The starting design was an antibody Fv set against a DUF309 domain-containing protein from the Cyanobacteriota/Melainabacteria group. All structures and outcomes below were computed, and none was measured experimentally.

Target sequence: MNEKERMEEFLTGVGQFNRREFFECHETLEHLWTNDRSPERELIQGIIQIAVGYYHYLRSNRVGALKLLTRGLARVKKFQDKTMRLNIRQFALDVESNIHSIETSQVDTFPPITIPIIEVLQD

Starting Fv: VH: QVQLVQSGSEVKKPGASVKVSCKASGYTSTAAEVSWVRQAPGQGLEWMGWISVNNKFTKYGNNLQGRVTVTTDTSTATAYMEVRSLTSDDTAVYYCARQVYTDDGISEIVWGQGTLVTVSS VL: DVVMTQSPLSLPVTLGQPASISCRSSQSLPPIDGDTYLNWFQQRPGQSPRRLIYKVSNRDSGVPDRFSGSGSGTTFTLKISRVEAEDVGIYYCMQDQPHPWTFGQGTKVEIK

In silico complex, binder last:
């Protein structure tokens, strides 16, 4: 896969994430991730895990949501801003805020959160 | 142990609406979702819609979009499903199904007893 | 929507003999966080559905060990090792991986 094709598939997955199509995002990015050998492979994996975390959140699976959001955030935090054209800092802050909200909510009053958008930066 | 008790059977005329309730009793978890599934006489199971108790997110079956509304009242542990603009094709037993997640991340599912809705002239 | 297709739709079985029901999905159901959310339900005559199997192969609480599930990708199987009279009913596969839930058409199991 050449770099143009790689970036196109990546941005397709990001678009799916931003439309809350988390199952589709997982499928698209996992296809990319499987054969990726770049340093950004772990960033892709982190985004997959965060997408799966929000997949679980929308299904009221608190345990699965916290597990996957936390794991994915830890991976995403390793990357500097603008890696793969993403506003990584803001995304990590938004996910971290969501994790905190989920962790501190009462078990029987699991409140809605604002699921973030992954901002793609201009060239 | 959670039990789901649905409201009683209903007979409706075409064009009317029906609202079926589904009350959970026993200990209830916040990691829950409620689906509504119907079964026409002699037919299979058809998913109608769903609500996440925690975030109130809903989704509906494509062939029923616009006619179905699902809601939940956390204070009474009751879920509701309303079907508008009924036709004879809506005659079915309507089930609620509540899926909860334990602290181990294992889902449990409980079904209501079913509510027969008959739509006839 | 993921279409689930069961085979056979009618399954007459001799008491004490094995039964096997196949379910095929219109698209792959790969693991999400190590799990595929493919379920099997039993509906006895006049009763609500009851889950037998979750996540492809795990028996739900109180389900006899004569029931087993297997499969991956697009092809899944429910097996009953020795059919008993109480196993009469309709069996449904269901995927809960992307919404909406989608059910197979059902397989009616009868004692012949």
């Amino acid at each position: 896969m050449n770099e143009k094709e790689r970036m196109e598939e990546f941005l397709t997955g990001v678009g799916q994430f931003n439309r809350r199509e988390f199952f589709e995002c997982h499928e698209t990015l996992e296809h990319l991730w499987t054969n990726d050998r770049s340093p950004e492979r772990e960033l892709i994996q982190g985004i997959i895990q965060i997408a799966v975390g929000y997949y679980h959140y929308l299904r009221s699976n608190r345990v699965g949501a916290l597990k996957l959001l936390t794991r994915g955030l830890a991976r995403v935090k390793k990357f500097q801003d603008k890696t793969m054209r993403l506003n990584i800092r803001q995304f990590a802050l938004d996910v971290e805020s969501n994790i905190h909200s989920i962790e501190t909510s009462q078990v029987d009053t699991f409140p809605p959160i604002t699921i973030p958008i992954i901002e793609v930066l201009q060239d | 142990q959670v039990q789901l008790v649905q409201s009683g059977s209903e007979v409706k005329k075409p064009g009317a609406s029906v609202k079926v309730s589904c009350k959970a009793s026993g200990y209830t978890s916040t990691a829950a979702e409620v689906s509504w599934v119907r079964q026409a006489p002699g037919q299979g199971l058809e998913w109608m819609g769903w609500i996440s108790v925690n975030n109130k997110f809903t989704k509906y079956g494509n062939n029923l979009q616009g006619r179905v509304t699902v809601t939940t009242d956390t204070s009474t542990a009751t879920a509701y499903m309303e079907v508008r603009s009924l036709t004879s094709d809506d005659t079915a037993v309507y089930y609620c199904a509540r899926q909860v997640y334990t602290d181990d991340g294992i889902s449990e599912i409980v079904w209501g007893q079913g509510t027969l809705v008959t739509v006839s002239s | 929507d993921v279409v689930m297709t069961q085979s056979p739709l009618s399954l007459p079985v001799t008491l004490g003999q094995p039964a096997s029901i196949s379910c095929r999905s219109s698209q792959s159901l790969p693991p999400i966080d190590g799990d595929t959310y493919l379920n099997w339900f039993q509906q006895r005559p006049g009763q609500s559905p009851r889950r037998l199997i979750y996540k492809v192969s795990n028996r739900d609480s109180g389900v006899p060990d004569r029931f087993s599930g297997s499969g991956s990708g697009t092809t899944f199987t429910l097996k009953i090792s020795r059919v008993e009279a109480e196993d009469v009913g309709i069996y449904y596969c269901m995927q809960d991986q992307p919404h909406p839930w989608t059910f197979g058409q059902g397989t009616k199991v009868e004692i012949k």

Binder residues carry HC (heavy chain) or LC (light chain) and are numbered sequentially along each chain; unprefixed residues are the target's. At the outset, CDR-H2 lay against Y57, L58, F110 and P112, while CDR-L1 covered F23, V52, Y55 and L68. CDR-L3 held R59 through hydrogen bonds and a salt bridge. Each design was made from the best so far, the incumbent.

## Design 1

HC N55→K/HC D103→Y replaced an asparagine resting on Y57 and P112 and an aspartate grazing V63. The predicted loss was large. No reliable pose emerged, so neither substitution could be singled out.

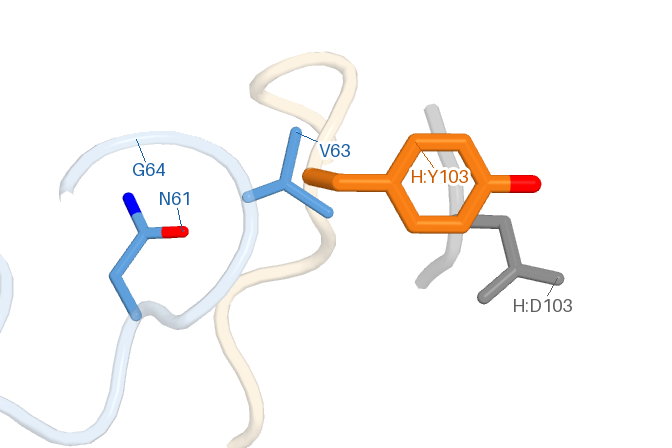
HC D103→Y overlaid on the earlier pose near N61, V63 and G64, with the old side chain gray, the new orange and target residues blue. Dashes in these pictures mark polar contacts in a single prediction; the description keeps to bonds found in a majority of the models.

## Design 2

In HC A32→S/HC G105→S, the alanine had hydrogen-bonded to S60 through its backbone, and the glycine had no stable contact. Predicted binding was essentially unchanged, and the incumbent stayed. The S60 bond survived, as a backbone bond can, while new contacts elsewhere, including an HC E33 salt bridge to R59, brought no net benefit.

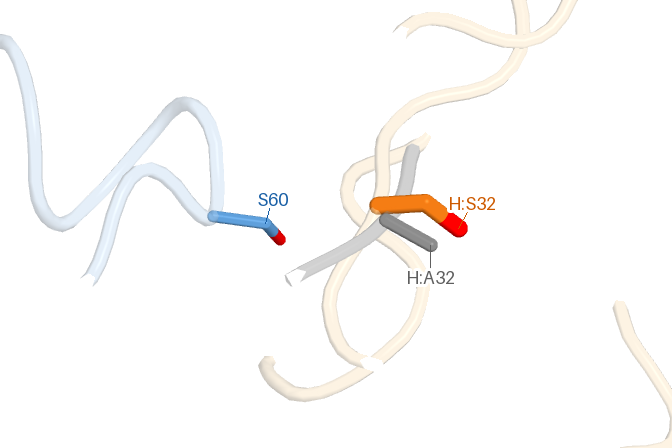
HC A32→S beside target S60.

## Design 3

HC A32→Q/LC P31→S changed the same S60 partner and a proline that brushed H26. This design scored far below the incumbent and could not be placed with confidence. Glutamine may have been too bulky beside S60, or losing proline may have loosened CDR-L1.

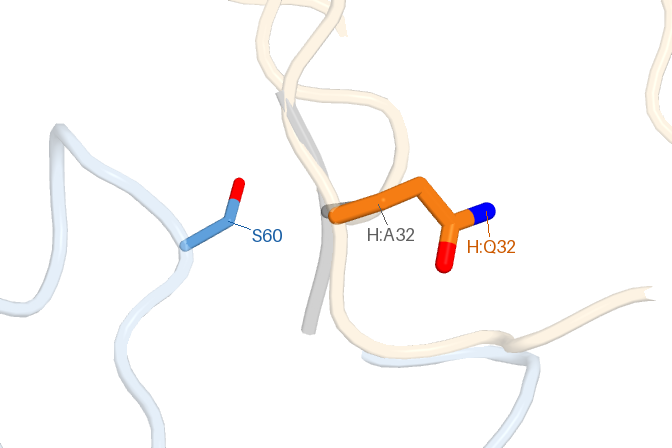
HC A32→Q overlaid on the earlier pose beside S60.

## Design 4

HC A32→G/HC N54→D altered the S60 partner again, along with an asparagine lying against F110. It scored about level with the incumbent and was not kept. Glycine preserved the backbone bond, while aspartate only skimmed F110. Small residues seemed interchangeable at HC 32.

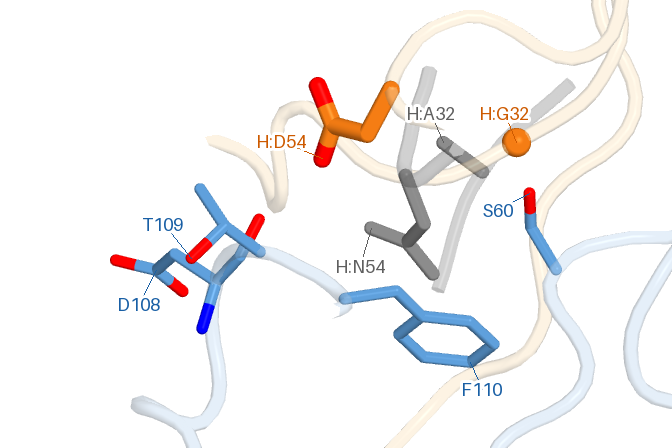
HC N54→D and HC A32→G with S60, D108, T109 and F110.

## Design 5

HC W50→Y/LC D33→W replaced a tryptophan touching L58 and an aspartate that paired with K67 and touched L68. Predicted binding was reduced, and the pose was uncertain. Trading a salt bridge for a bulky ring was one plausible cause.

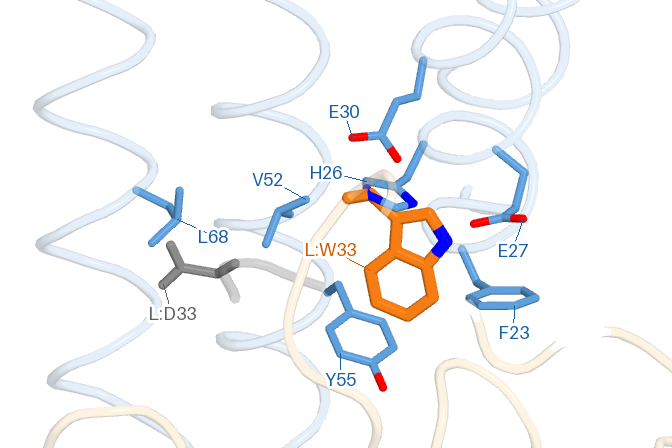
LC D33→W overlaid on the earlier pose near F23, H26, V52, Y55 and L68.

## Design 6

HC F57→A/HC Y101→H changed the rings that met L58 and N61, respectively. The result was a predicted loss, with no dependable pose. Alanine may have left the hydrophobic L58 poorly covered.

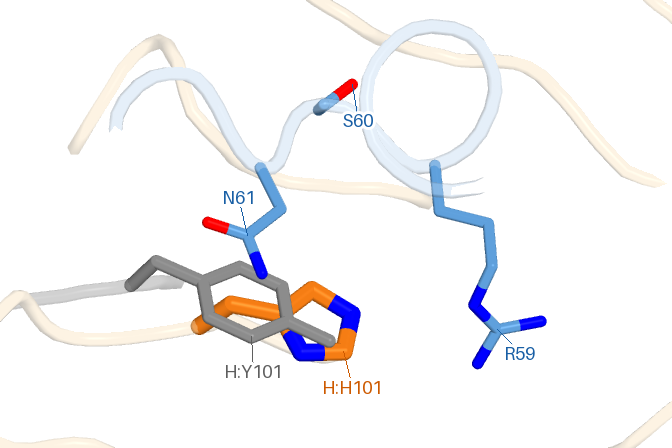
HC Y101→H with R59, S60 and N61.

## Design 7

HC Y101→N/LC P98→K exchanged the tyrosine on N61 and a proline on F23. Predicted binding hardly moved, so the incumbent remained. HC N101 hydrogen-bonded to the R59 backbone and LC K98 still touched F23, but contacts lost with F110, E27 and Y55 may have offset the additions.

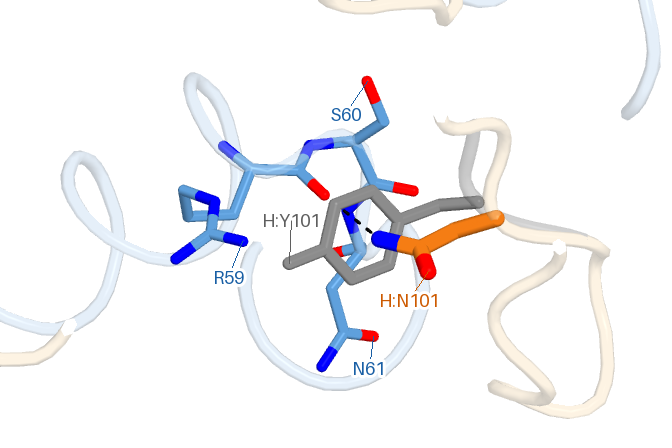
HC Y101→N near R59, S60 and N61, with the old binder overlaid on the new pose.

## Design 8

HC N54→V/LC H99→F replaced the asparagine on F110 and a histidine hydrogen-bonded to R59. This was a predicted gain and became the incumbent. HC V54 nestled against Y57, F110 and P112, whereas LC F99 made no lasting contact. HC E33 gained a salt bridge to R59, and HC S29 and HC S52 bonded to the backbones of D108 and L58. Valine plausibly suited its nonpolar surroundings, though either substitution could have been responsible.

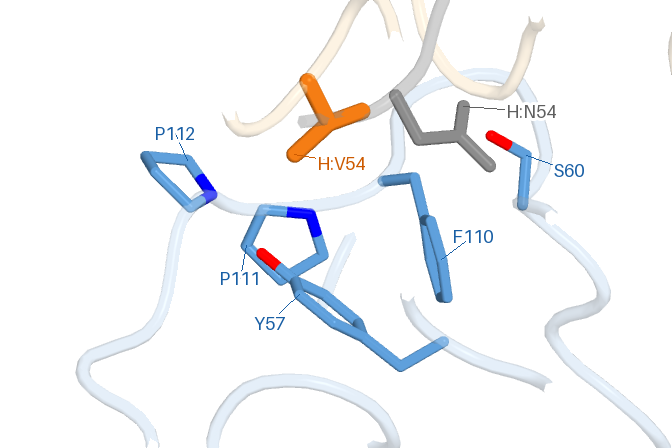
HC N54→V among Y57, F110, P111 and P112.

## Design 9

HC Y27→F/HC S52→H changed a tyrosine without stable contacts and the serine bonded to the L58 backbone. Predicted binding was sharply reduced, leaving no trustworthy pose. Histidine probably could not fit where the small hydroxyl had reached.

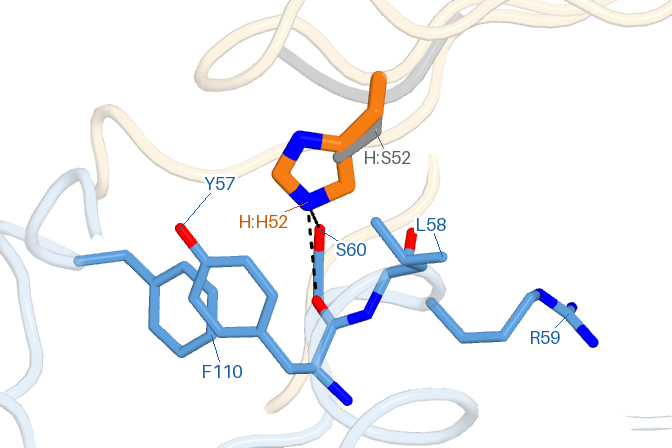
HC S52→H near Y57, L58, R59 and S60.

## Design 10

HC F57→R/LC Y37→M removed one ring from L58 and another that lightly touched Y55, H56 and R59. The design scored far below the incumbent, with its placement unresolved. Like design 6, it suggested that L58 favored a hydrophobic ring at HC 57, without isolating that effect.

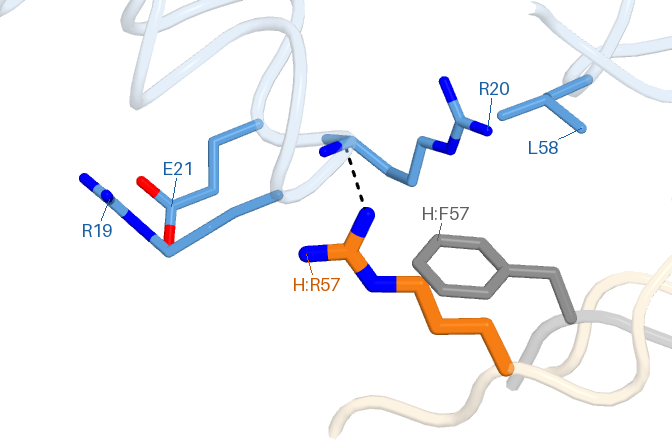
HC F57→R with R19, R20, E21 and L58.

## Design 11

In HC V100→Y/HC Y101→H, the valine had no regular partner and the tyrosine lay on S60 and N61. Predicted binding was improved, and both substitutions were carried forward. HC H101 kept that packing and added a hydrogen bond to the S60 backbone, while HC Y100 found no firm contact. A compact polar ring may have suited this loop, which would point to HC F57→A as the problem in design 6, though an indirect benefit from HC Y100 remained possible.

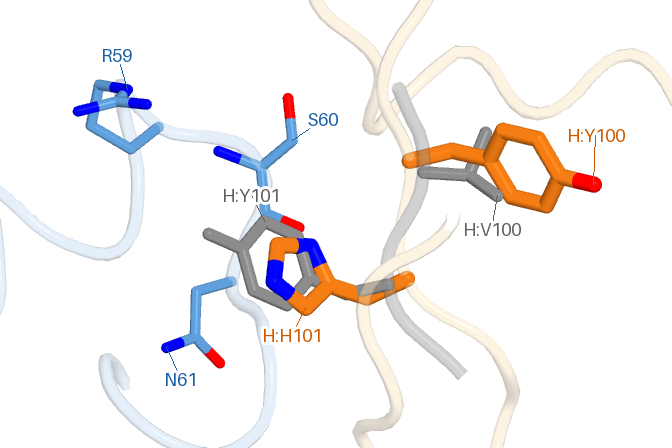
HC Y101→H and HC V100→Y with R59, S60 and N61.

## Design 12

HC S52→R/LC Y37→N replaced the serine bonded to L58 and a tyrosine now resting on Y55. A large predicted loss followed, with no credible pose. Crowding at HC 52 was again a likely cause, perhaps worsened by positive charge near R59.

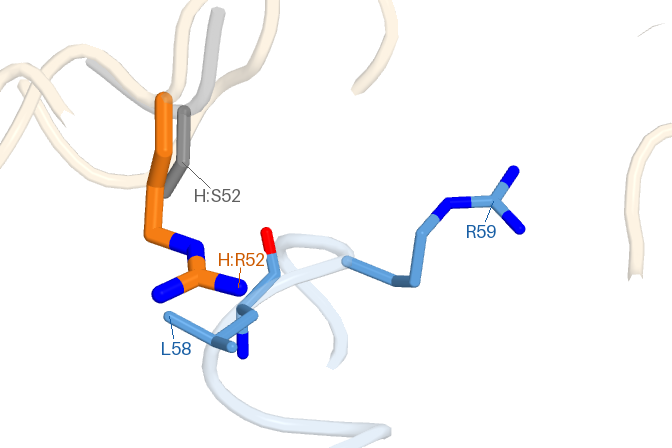
HC S52→R overlaid on the earlier pose beside L58 and R59.

## Design 13

HC S29→I/HC V54→N changed a serine grazing V107 and reverted the valine on Y57, F110 and P112. It scored above the incumbent and replaced it. HC N54 now hydrogen-bonded to the F110 backbone, and HC N55 to Y57 and the I113 backbone. HC I29 had no consistent contact but may have shifted the loops. Since opposite swaps at HC 54 both accompanied gains, the partner substitutions or the changed surroundings probably mattered.

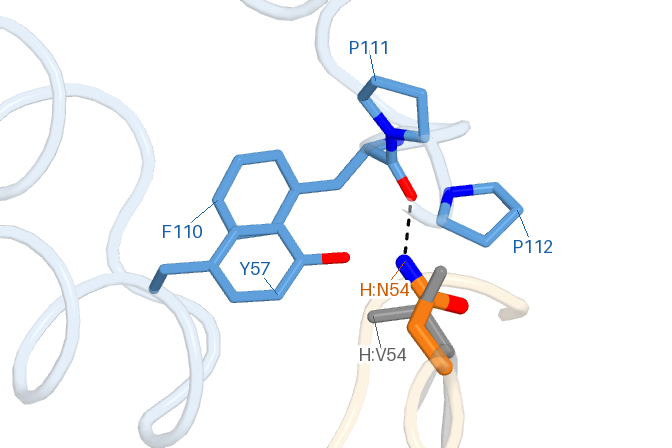
HC V54→N among Y57, F110, P111 and P112.

## Design 14

HC D103→M/LC D33→Q replaced two aspartates, the first touching V107, the second lying against V52 and L68 and hydrogen-bonded to H56. Predicted binding was greatly reduced. Methionine still reached V107, but glutamine lost H56, and neighboring LC I32 lost Y55. That site seemed to prefer a short acidic side chain, consistent with design 5.

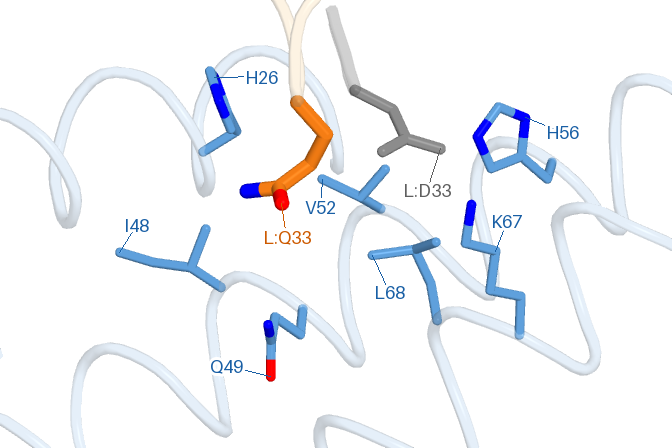
LC D33→Q near V52, H56, K67 and L68.

## Design 15

LC Y37→D/LC D96→Q changed two partners of R59, the tyrosine leaning on it and the aspartate salt-bridged to it. Predicted binding was about unchanged, and the incumbent stood. LC D37 took over the salt bridge while LC Q96 kept the backbone hydrogen bond, suggesting that the negative charge could be relocated.

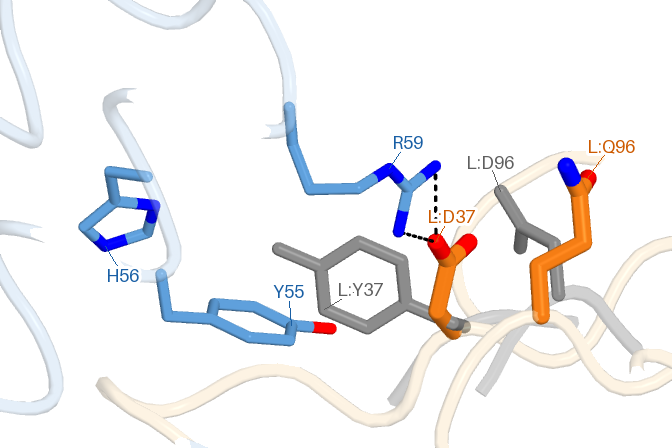
LC Y37→D and LC D96→Q with Y55, H56 and R59.

## Design 16

HC S52→G/HC Y100→F altered the serine bonded to L58 and a tyrosine just reaching S60. The design scored far below the incumbent. Neither new residue held a contact, and hydrogen bonds from HC N55 and LC D33 also disappeared. Glycine adds no bulk, so the serine's hydroxyl itself probably mattered.

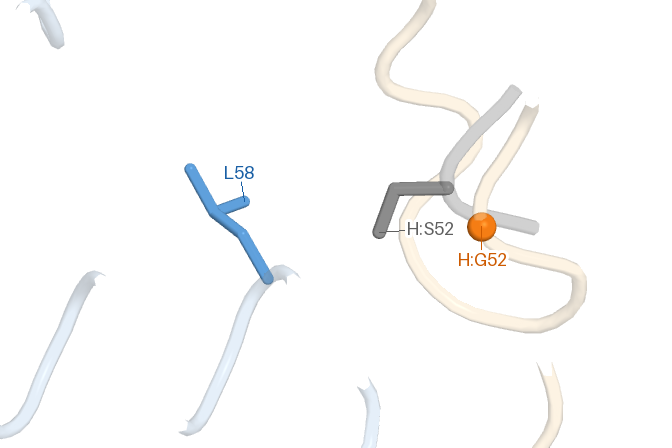
HC S52→G beside L58.

## Design 17

HC T102→I/LC D96→E changed a threonine with no settled contact and lengthened the aspartate paired with R59. The predicted loss was large, and no pose was convincing. Glutamate may have misplaced the charge, but similarly sized glutamine was tolerated in design 15, so isoleucine disturbing CDR-H3 was also plausible.

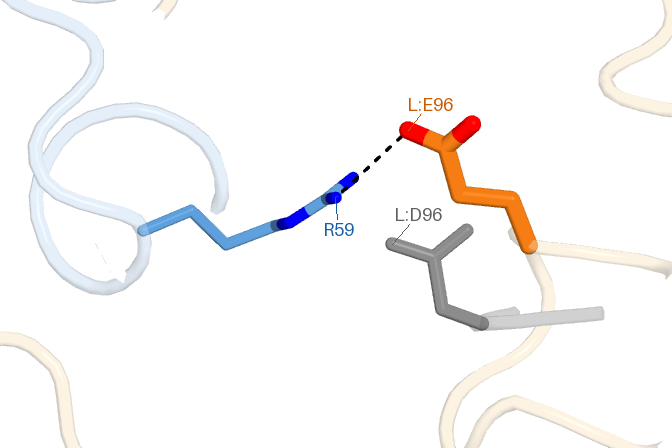
LC D96→E beside R59.

## What the predictions favor

Design 13 was the best overall and scored far above the start, carrying HC S29→I/HC V100→Y/HC Y101→H/LC H99→F.

Final Fv: VH: QVQLVQSGSEVKKPGASVKVSCKASGYTITAAEVSWVRQAPGQGLEWMGWISVNNKFTKYGNNLQGRVTVTTDTSTATAYMEVRSLTSDDTAVYYCARQYHTDDGISEIVWGQGTLVTVSS VL: DVVMTQSPLSLPVTLGQPASISCRSSQSLPPIDGDTYLNWFQQRPGQSPRRLIYKVSNRDSGVPDRFSGSGSGTTFTLKISRVEAEDVGIYYCMQDQPFPWTFGQGTKVEIK

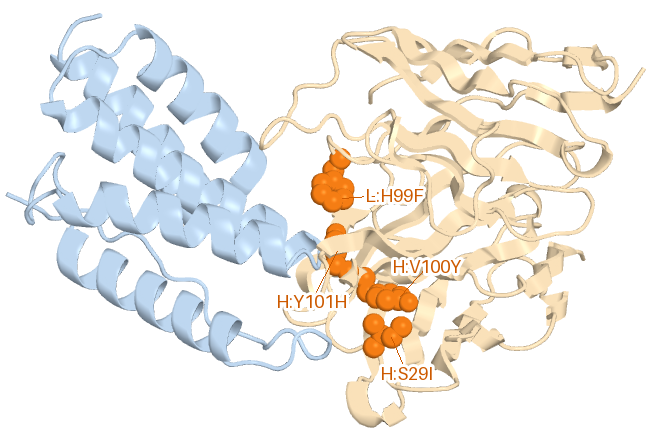
The final complex, with the target pale blue, the binder pale orange and side chains that differ from the start as orange spheres.

Of those substitutions, only HC H101 made steady target contact, so any benefit from the others was presumably indirect. Because substitutions came in pairs, preferences at single positions remain inferences.

The predictions favor acidic residues around R59, here HC E33 and LC D96, with LC Y37 and LC W101 packed alongside. They favor compact hydrogen-bonding side chains at HC S52, HC N54, HC N55 and HC H101 to meet exposed target backbone, and a short acid at LC D33 for H56. Nonpolar cover comes from HC F57 on L58 and LC I32 on F23, V52 and Y55. They argue against enlarging or removing the HC S52 side chain, stripping the ring from HC F57, or putting larger neutral residues in place of LC D33 or HC D103.